# Nanobody recognition of a bacterial HicB antitoxin

The nanobody in this study covered a mixed surface on a HicB family antitoxin from a bacterial type II toxin-antitoxin system. Strands and their adjoining loops presented a largely nonpolar patch, with a glutamate at one edge and a helix bearing charged side chains at another.

Target sequence: MSDYVVVFERAEDGGWGAYLPDLPGVVALGTSQDEVSDRIREAVDAYAKEMTEIGQPLPKPIATTGTIQAA

Starting nanobody: QVQLVESGGGLVQAGGSLRLACIASGRTSSIKATAWFRQAPGKEREFVAAIVRLFGRTYYGESVKGRFTISRDNAKNTVYLQMNRLKPEDTAVYFCAALSTSSPNVTSRRSYDFWGQGTQVTVSS

Predicted complex (target, then binder):
Amino acid sequence: MSDYVVVFERAEDGGWGAYLPDLPGVVALGTSQDEVSDRIREAVDAYAKEMTEIGQPLPKPIATTGTIQAA
Amino acid sequence: QVQLVESGGGLVQAGGSLRLACIASGRTSSIKATAWFRQAPGKEREFVAAIVRLFGRTYYGESVKGRFTISRDNAKNTVYLQMNRLKPEDTAVYFCAALSTSSPNVTSRRSYDFWGQGTQVTVSS
């Protein structure tokens, strides 16, 4: 069981995206954070299925999150 | 429908540089990401580089990191691949590809809906 960090981004035009530091290339795009949250789950599930089909292990999750207040 | 046309291929000596261009036409507003793949004789198409339209996030295959740069000119609907320090192993037909899905793996060729005809790059030793 692997937990991957997801980063959500909001564009100036109101669009949303998501990516995972530990799964390069797996992304989701949408019009709200909720929509993108669903889509990034779908993208990760599809990636995991593809990796199983080719006999490759999932990458080890090494990313974590933190926050820093800027002046 | 999206059409992709590659240009810029050719013959170059090892250590040299080439710049490929991928010009998109048709329903280009539907494109979410553009990528380059390459295929050497007898091999599967290999992921080279991708650029996601939103945020401009880029991805590279391990064998080309640090040598190749993908970029996009929005005004020209053109994506470029700058290839530096070329090696004989880089010899291949280079294909431009585009995708319009909203939850892709941009490094997987299965995610790409539209493909160009390819341009030959040959690197001599």
């Amino acid at each position: 069981m692997s937990d991957y960090v997801v980063v959500f981004e909001r564009a100036e035009d109101g669009g949303w995206g998501a990516y995972l530091p530990d799964l390069p290339g797996v992304v989701a795009l949408g019009t709200s954070q909720d929509e993108v949250s669903d889509r990034i789950r779908e993208a990760v599930d599809a990636y995991a299925k593809e990796m199983t089909e080719i006999g490759q292990p999932l990458p080890k999750p090494i990313a974590t999150t933190g926050t820093i207040q800027a002046a | 429908q999206v059409q992709l046309v590659e240009s810029g291929g050719g013959l170059v000596q090892a250590g040299g540089s080439l710049r490929l261009a991928c010009i998109a036409s048709g329903r280009t507003s539907s494109i979410k990401a553009t990528a380059w793949f390459r295929q050497a004789p007898g091999k599967e198409r290999e992921f080279v580089a991708a650029i996601v339209r939103l945020f401009g996030r880029t991805y590279y295959g391990e064998s080309v990191k640090g040598r190749f740069t993908i970029s996009r000119d929005n005004a020209k609907n053109t994506v470029y691949l700058q290839m530096n320090r070329l090696k004989p192993e880089d010899t291949a037909v280079y294909f431009c590809a585009a995708l319009s899905t909203s939850s892709p793996n941009v490094t997987s060729r299965r995610s790409y809906d539209f493909w160009g005809q390819g341009t030959q790059v040959t690197v001599s030793s």

Residues are numbered sequentially along each chain, not by an antibody scheme. The binder's CDR2 lay across target E9 to A11, Y19 and P24 to L29. Its CDR3 ran alongside the target backbone from G25 to L29 and reached helical R39, E50 and E53, while CDR1 touched L29.

All structures and binding effects here were computed, and none should be taken as an experimental finding. Every change was made in the binder, and each variant was built on and compared with the reference, the best design up to that point.

## 1. R57Q

The R57Q variant was predicted to associate far less readily than the reference. In CDR2, R57 had formed a salt bridge with target E9 and rested against target Y19. Glutamine is shorter and uncharged, so the lost ion pair may have mattered in this setting, but no reliable bound structure emerged to test that reading. Arginine was kept.

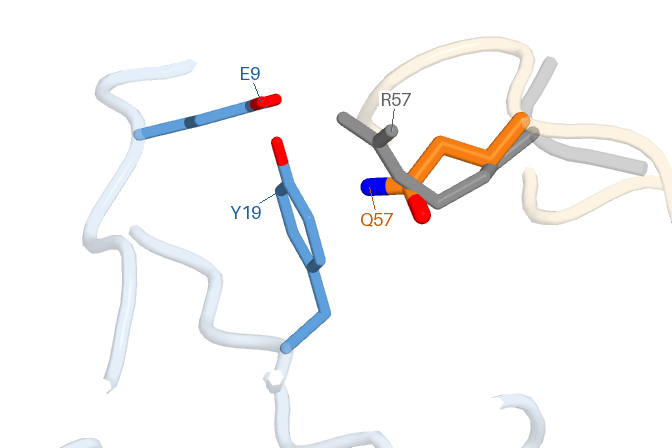
R57Q beside target E9 and Y19, with the old side chain in gray, the new one in orange and target residues in blue. Throughout, dashed lines are the polar contacts of just the one model drawn; only those that persist from model to model count as bonds in the text.

## 2. N105I

When N105I was made, predicted affinity was essentially preserved. The CDR3 asparagine had leaned on target V26, whereas isoleucine lay against A46 and Y47 on the target helix. One contact apparently compensated for the other, and the change was not adopted.

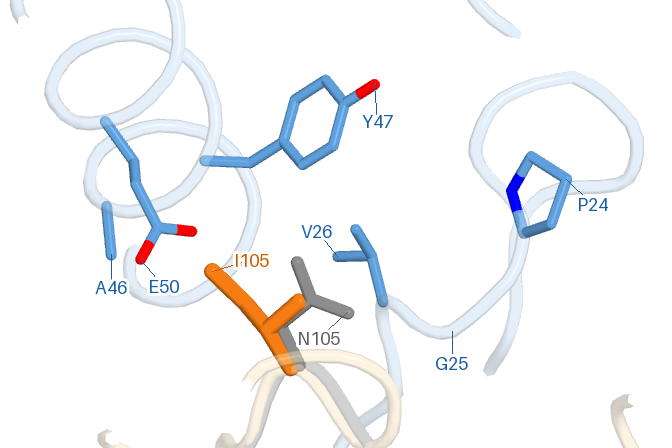
N105I among target P24, G25, V26, A46, Y47 and E50.

## 3. S108P

Judged against the reference, the S108P variant's modelled hold was looser. S108 in CDR3 had made a hydrogen bond to target E50. Proline has neither a hydroxyl nor a backbone NH to donate, and it restricts the loop. Either effect could have contributed, though the complex could not be modelled with confidence. Serine stayed.

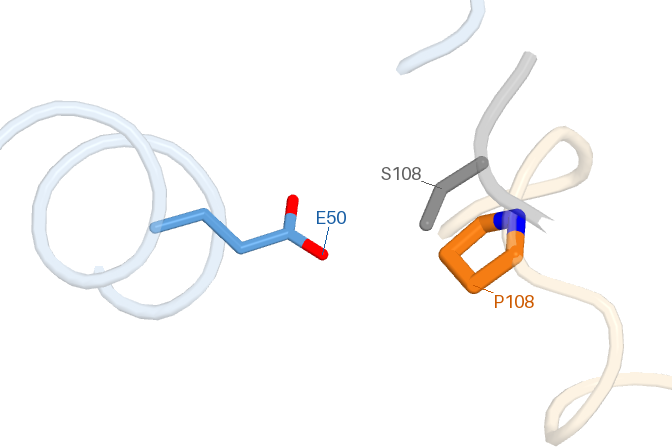
S108P near target E50.

## 4. K32G

With K32G, the computed hold on the target loosened. The CDR1 lysine had packed against target L29, which glycine scarcely reached. CDR3 was affected too: S102 and P104 gained contacts with target A28 and A46 but lost their backbone hydrogen bonds to L29 and V27, and S103 left R39. This suggested that K32 helped position the neighbouring loop, and it was retained.

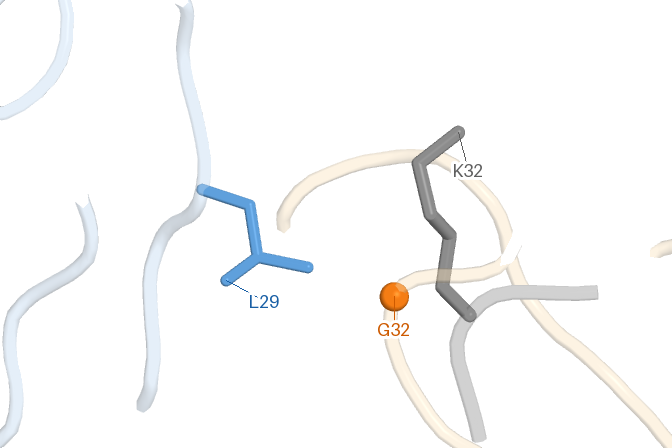
K32G next to target L29.

## 5. P104A

The predicted verdict on P104A was a greatly improved binder. Proline in CDR3 had both packed on target V27 and made a backbone hydrogen bond with it, and alanine kept only the bond. The contacts therefore did not explain the gain. Removing the ring frees a backbone NH and relaxes the chain, which may have suited pairing with the target strand. This variant became the reference.

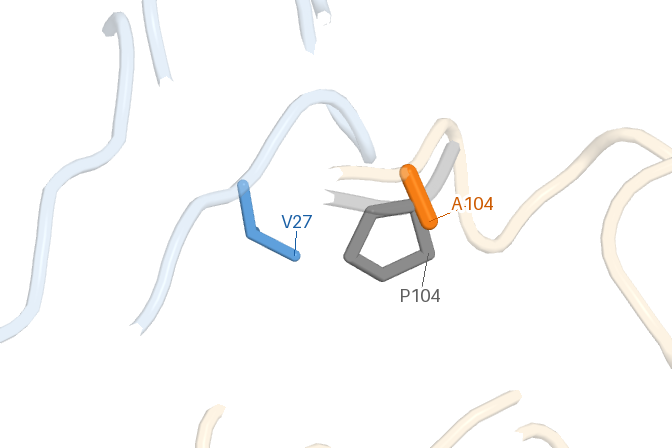
P104A alongside target V27.

## 6. Y59S+S102D

Predicted binding with Y59S+S102D worsened. Y59 in CDR2 had covered target P24, G25 and V27, while serine only grazed G25. In CDR3, D102 kept the backbone bond to target L29, packed against it and added a salt bridge to R39. Binder L54 lost a contact with target W16. The missing aromatic cover plausibly outweighed the new ion pair, although the changes were not separated. Neither was kept.

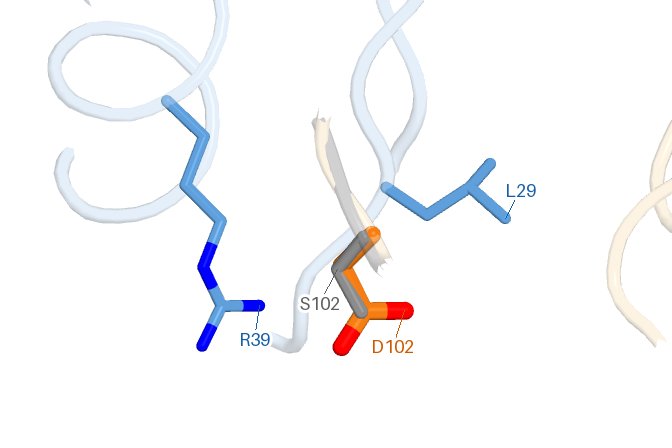
S102D with target L29 and R39.

## 7. F55G+A104P

The F55G+A104P variant was expected to associate far less readily than the reference, and it yielded no dependable bound model. Glycine removed the CDR2 ring that had lain on target E9, R10 and A11, and proline returned opposite target V27. Undoing P104A could alone have caused a large loss, so the cost of glycine remained unknown. The pair was discarded.

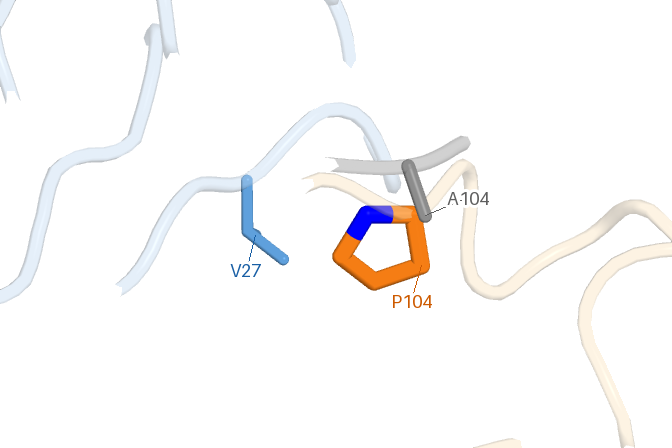
A104P opposite target V27.

## 8. F55K+A104K

When F55K+A104K was introduced, computed affinity slipped. K104 preserved the backbone bond to target V27, but K55 touched only E9, forming no salt bridge and giving up R10 and A11. Binder L54 traded target W16 for E9 and G17, and the backbone of binder G56 bonded to E12. Lysine may have been a poor cover for the strand, though K104 could have shared the cost. The reference stood.

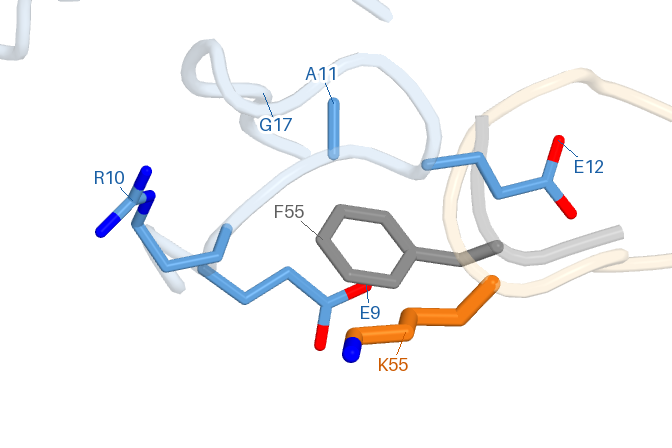
F55K among target E9, R10, A11, E12 and G17.

## 9. Y59F+S108Y

Compared with the reference, the Y59F+S108Y variant had a weaker predicted grip. F59 covered target P24, G25 and V27 as tyrosine had, whereas Y108 rested on target E50 without serine's hydrogen bond. Binder R110 gained a salt bridge to E50, and S103 and N105 touched target A28 and G25, but L54 lost W16. As with S108P, the missing serine bond was a plausible cause, though Y59F was not tested alone. Both changes were dropped.

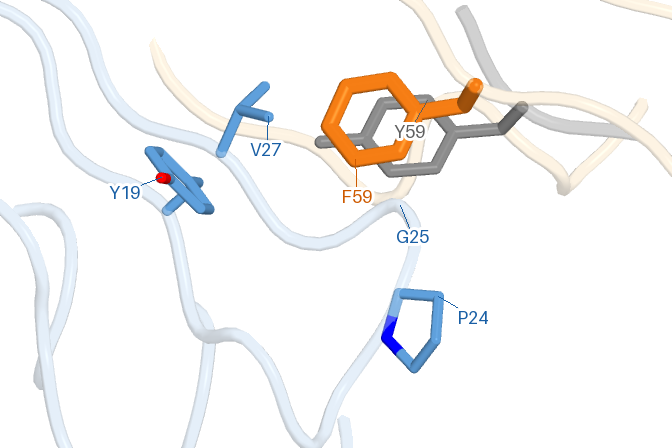
Y59F over target Y19, P24, G25 and V27.

## 10. K32Y+S102W

With K32Y+S102W, the modelled hold loosened sharply. Y32 packed on target L29, which lysine only brushed in this reference. W102 kept the backbone bond to L29 and the contact with target R39. Binder S103 gained target A28, while S108 lost its bond to E50. Large rings near L29 may have nudged CDR3 out of place, but neither could be singled out, and both were rejected.

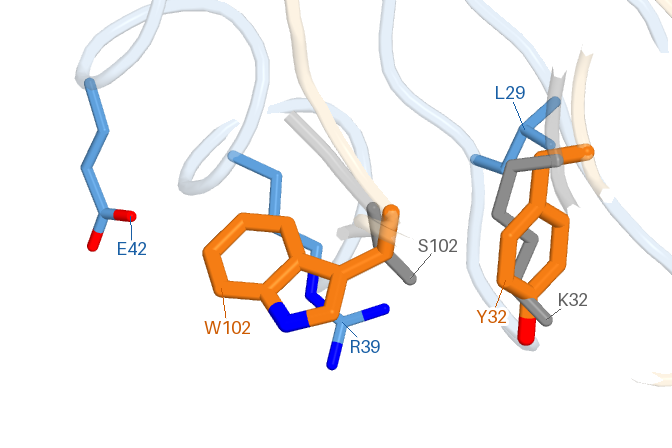
K32Y+S102W around target L29, R39 and E42.

## 11. R53S+T107K

The R53S+T107K variant was predicted to be an improved binder. Position 53 in CDR2 had no persistent target contact as either arginine or serine. In CDR3, T107 had skimmed target P24 and G25, and the longer lysine settled against P24. That packing may have helped, as may an indirect effect of serine on CDR2. Both changes entered the reference.

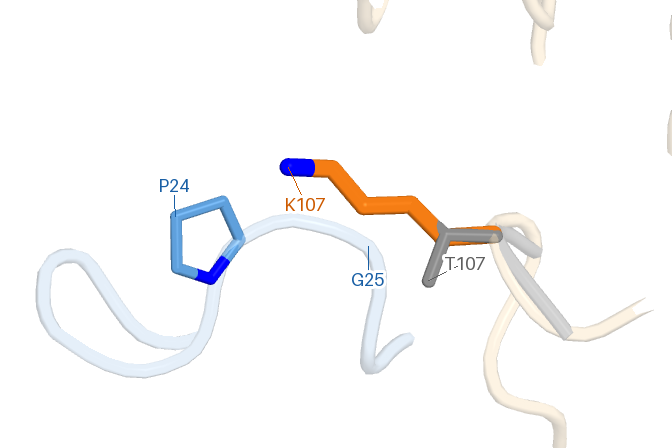
T107K beside target P24 and G25.

## 12. S102E

Predicted binding with S102E held at about the same level. Like serine, glutamate made a backbone bond to target L29 and packed against L29 and R39. It formed no salt bridge with the arginine, so its charge apparently added little. Serine remained.

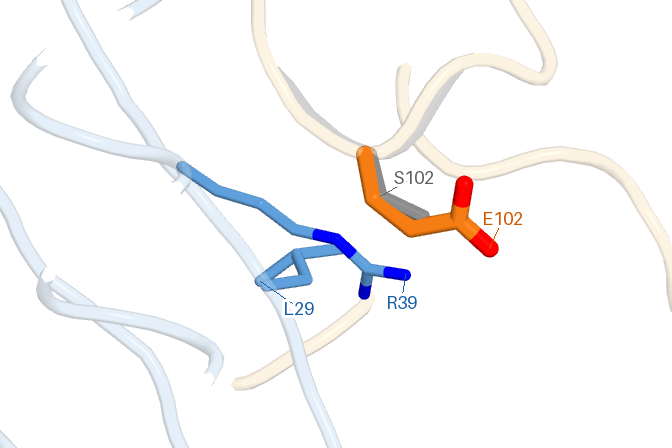
S102E near target L29 and R39.

## 13. R57S

In the models, the R57S variant associated about as readily as the reference. Serine gave up the salt bridge to target E9, which it hardly touched, and the packing on Y19. The bridge was thus dispensable here, and its loss was not a sufficient explanation for R57Q. The intervening changes may have made the binder more tolerant, or glutamine may have carried its own penalty. R57 stayed.

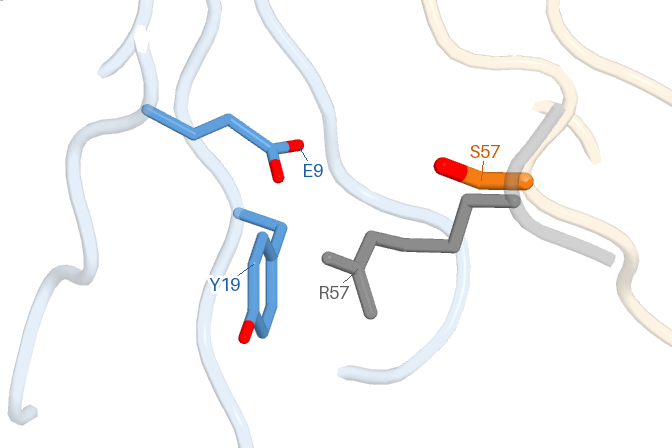
R57S facing target E9 and Y19.

## 14. F55L

When F55L was made, predicted affinity climbed. Phenylalanine had lain along target E9, R10 and A11. Leucine released R10, kept the others and reached G17 and L29. Binder L54 gained a backbone hydrogen bond with target E12 and packing on D13, and binder V52 met V27, although S103 lost hydrogen bonds to the backbone of target R39 and A43. The smaller, branched side chain seemed to seat CDR2 more closely. This variant became the reference.

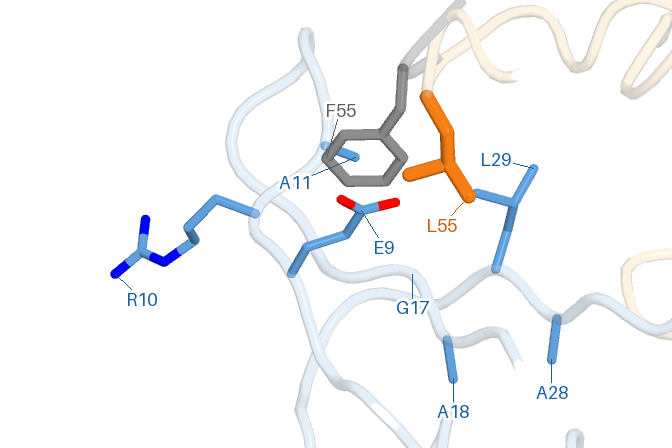
F55L among target E9, R10, A11, G17, A18, A28 and L29.

## 15. L55N+N105D

Set against the reference, the L55N+N105D variant's computed hold was looser. N55 exchanged leucine's packing for a hydrogen bond to target E9. Binder L54 lost target E12 and D13 in favour of A11 and G15, and V52 shifted from V27 to L29. D105 still touched target V26 but brought a negative charge close to E50. Lost nonpolar contact and repulsion were both credible causes, and neither change was kept.

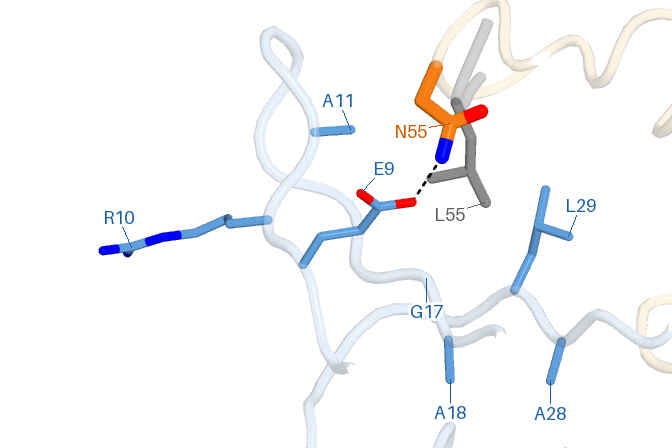
L55N with target E9, R10, A11, G17, A18, A28 and L29.

## 16. G56V+K107N

With G56V+K107N, the predicted hold slackened. G56 in CDR2 had been in marginal contact with target E12, and valine made no lasting contact. K107, now lying on target G25, gave way to an asparagine that bonded to the backbone of P24. These small differences did not clearly explain the loss, although valine may have strained a turn suited to glycine. The reference was unchanged.

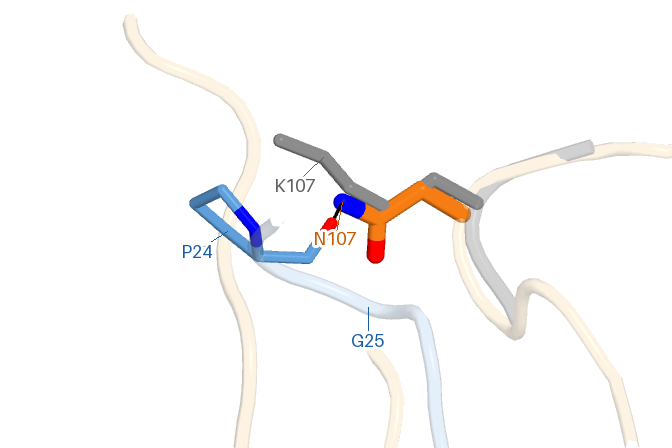
K107N near target P24 and G25.

## 17. K107A

The computed verdict on K107A was a roughly equivalent binder. Alanine gave up lysine's packing on target G25 and made no steady contact of its own. The lysine therefore seemed to contribute little, which cast doubt on its packing as the source of the R53S+T107K gain. K107 was left in place.

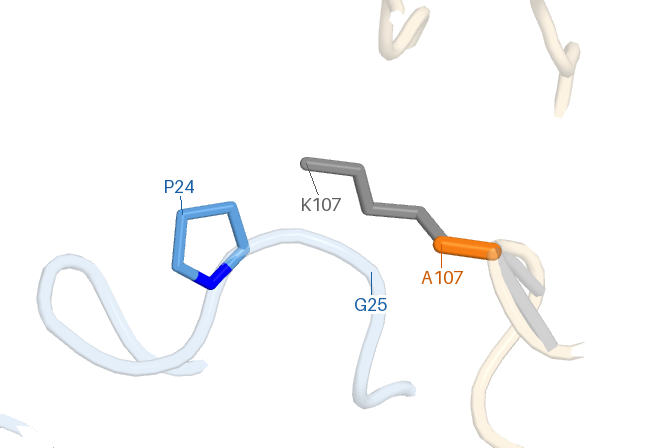
K107A by target P24 and G25.

## What the predictions favored on this target

The best design carried R53S+F55L+P104A+T107K. It was predicted to bind far better than the starting nanobody, and its interface was modelled with confidence.

Final nanobody: QVQLVESGGGLVQAGGSLRLACIASGRTSSIKATAWFRQAPGKEREFVAAIVSLLGRTYYGESVKGRFTISRDNAKNTVYLQMNRLKPEDTAVYFCAALSTSSANVKSRRSYDFWGQGTQVTVSS

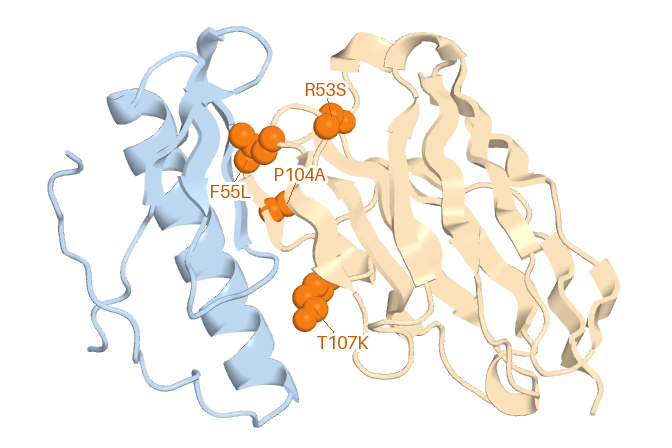
The final complex, with the target in pale blue, the binder in pale orange and side chains that differ from the start as orange spheres.

The predictions favored a CDR3 free to pair with the target backbone, with binder positions 102, 104 and 106 bonded to L29, V27 and G25. Alanine served much better than proline at 104. Serine or glutamate suited 102, and asparagine or isoleucine suited 105. At the target helix, the favored designs kept the small donor S108 on E50 and the positive R110 on E53, though R110 was never varied.

In CDR2, the models preferred a compact nonpolar side chain at 55, with leucine reaching target A11, G17 and L29. They also favored keeping an aromatic ring at 59 over target P24, G25 and V27, glycine at 56, and lysine at CDR1 position 32 beside L29. Position 107 tolerated alanine, and 57 tolerated serine in a later design.

The clearest changes to avoid were proline at 104 or 108, glycine at 32 and, at least in the starting design, glutamine at 57. Polar residues at 55, aspartate at 105 near target E50, tyrosine at 108 and large rings at 32 and 102 were disfavored only in combinations, so those cautions were less certain.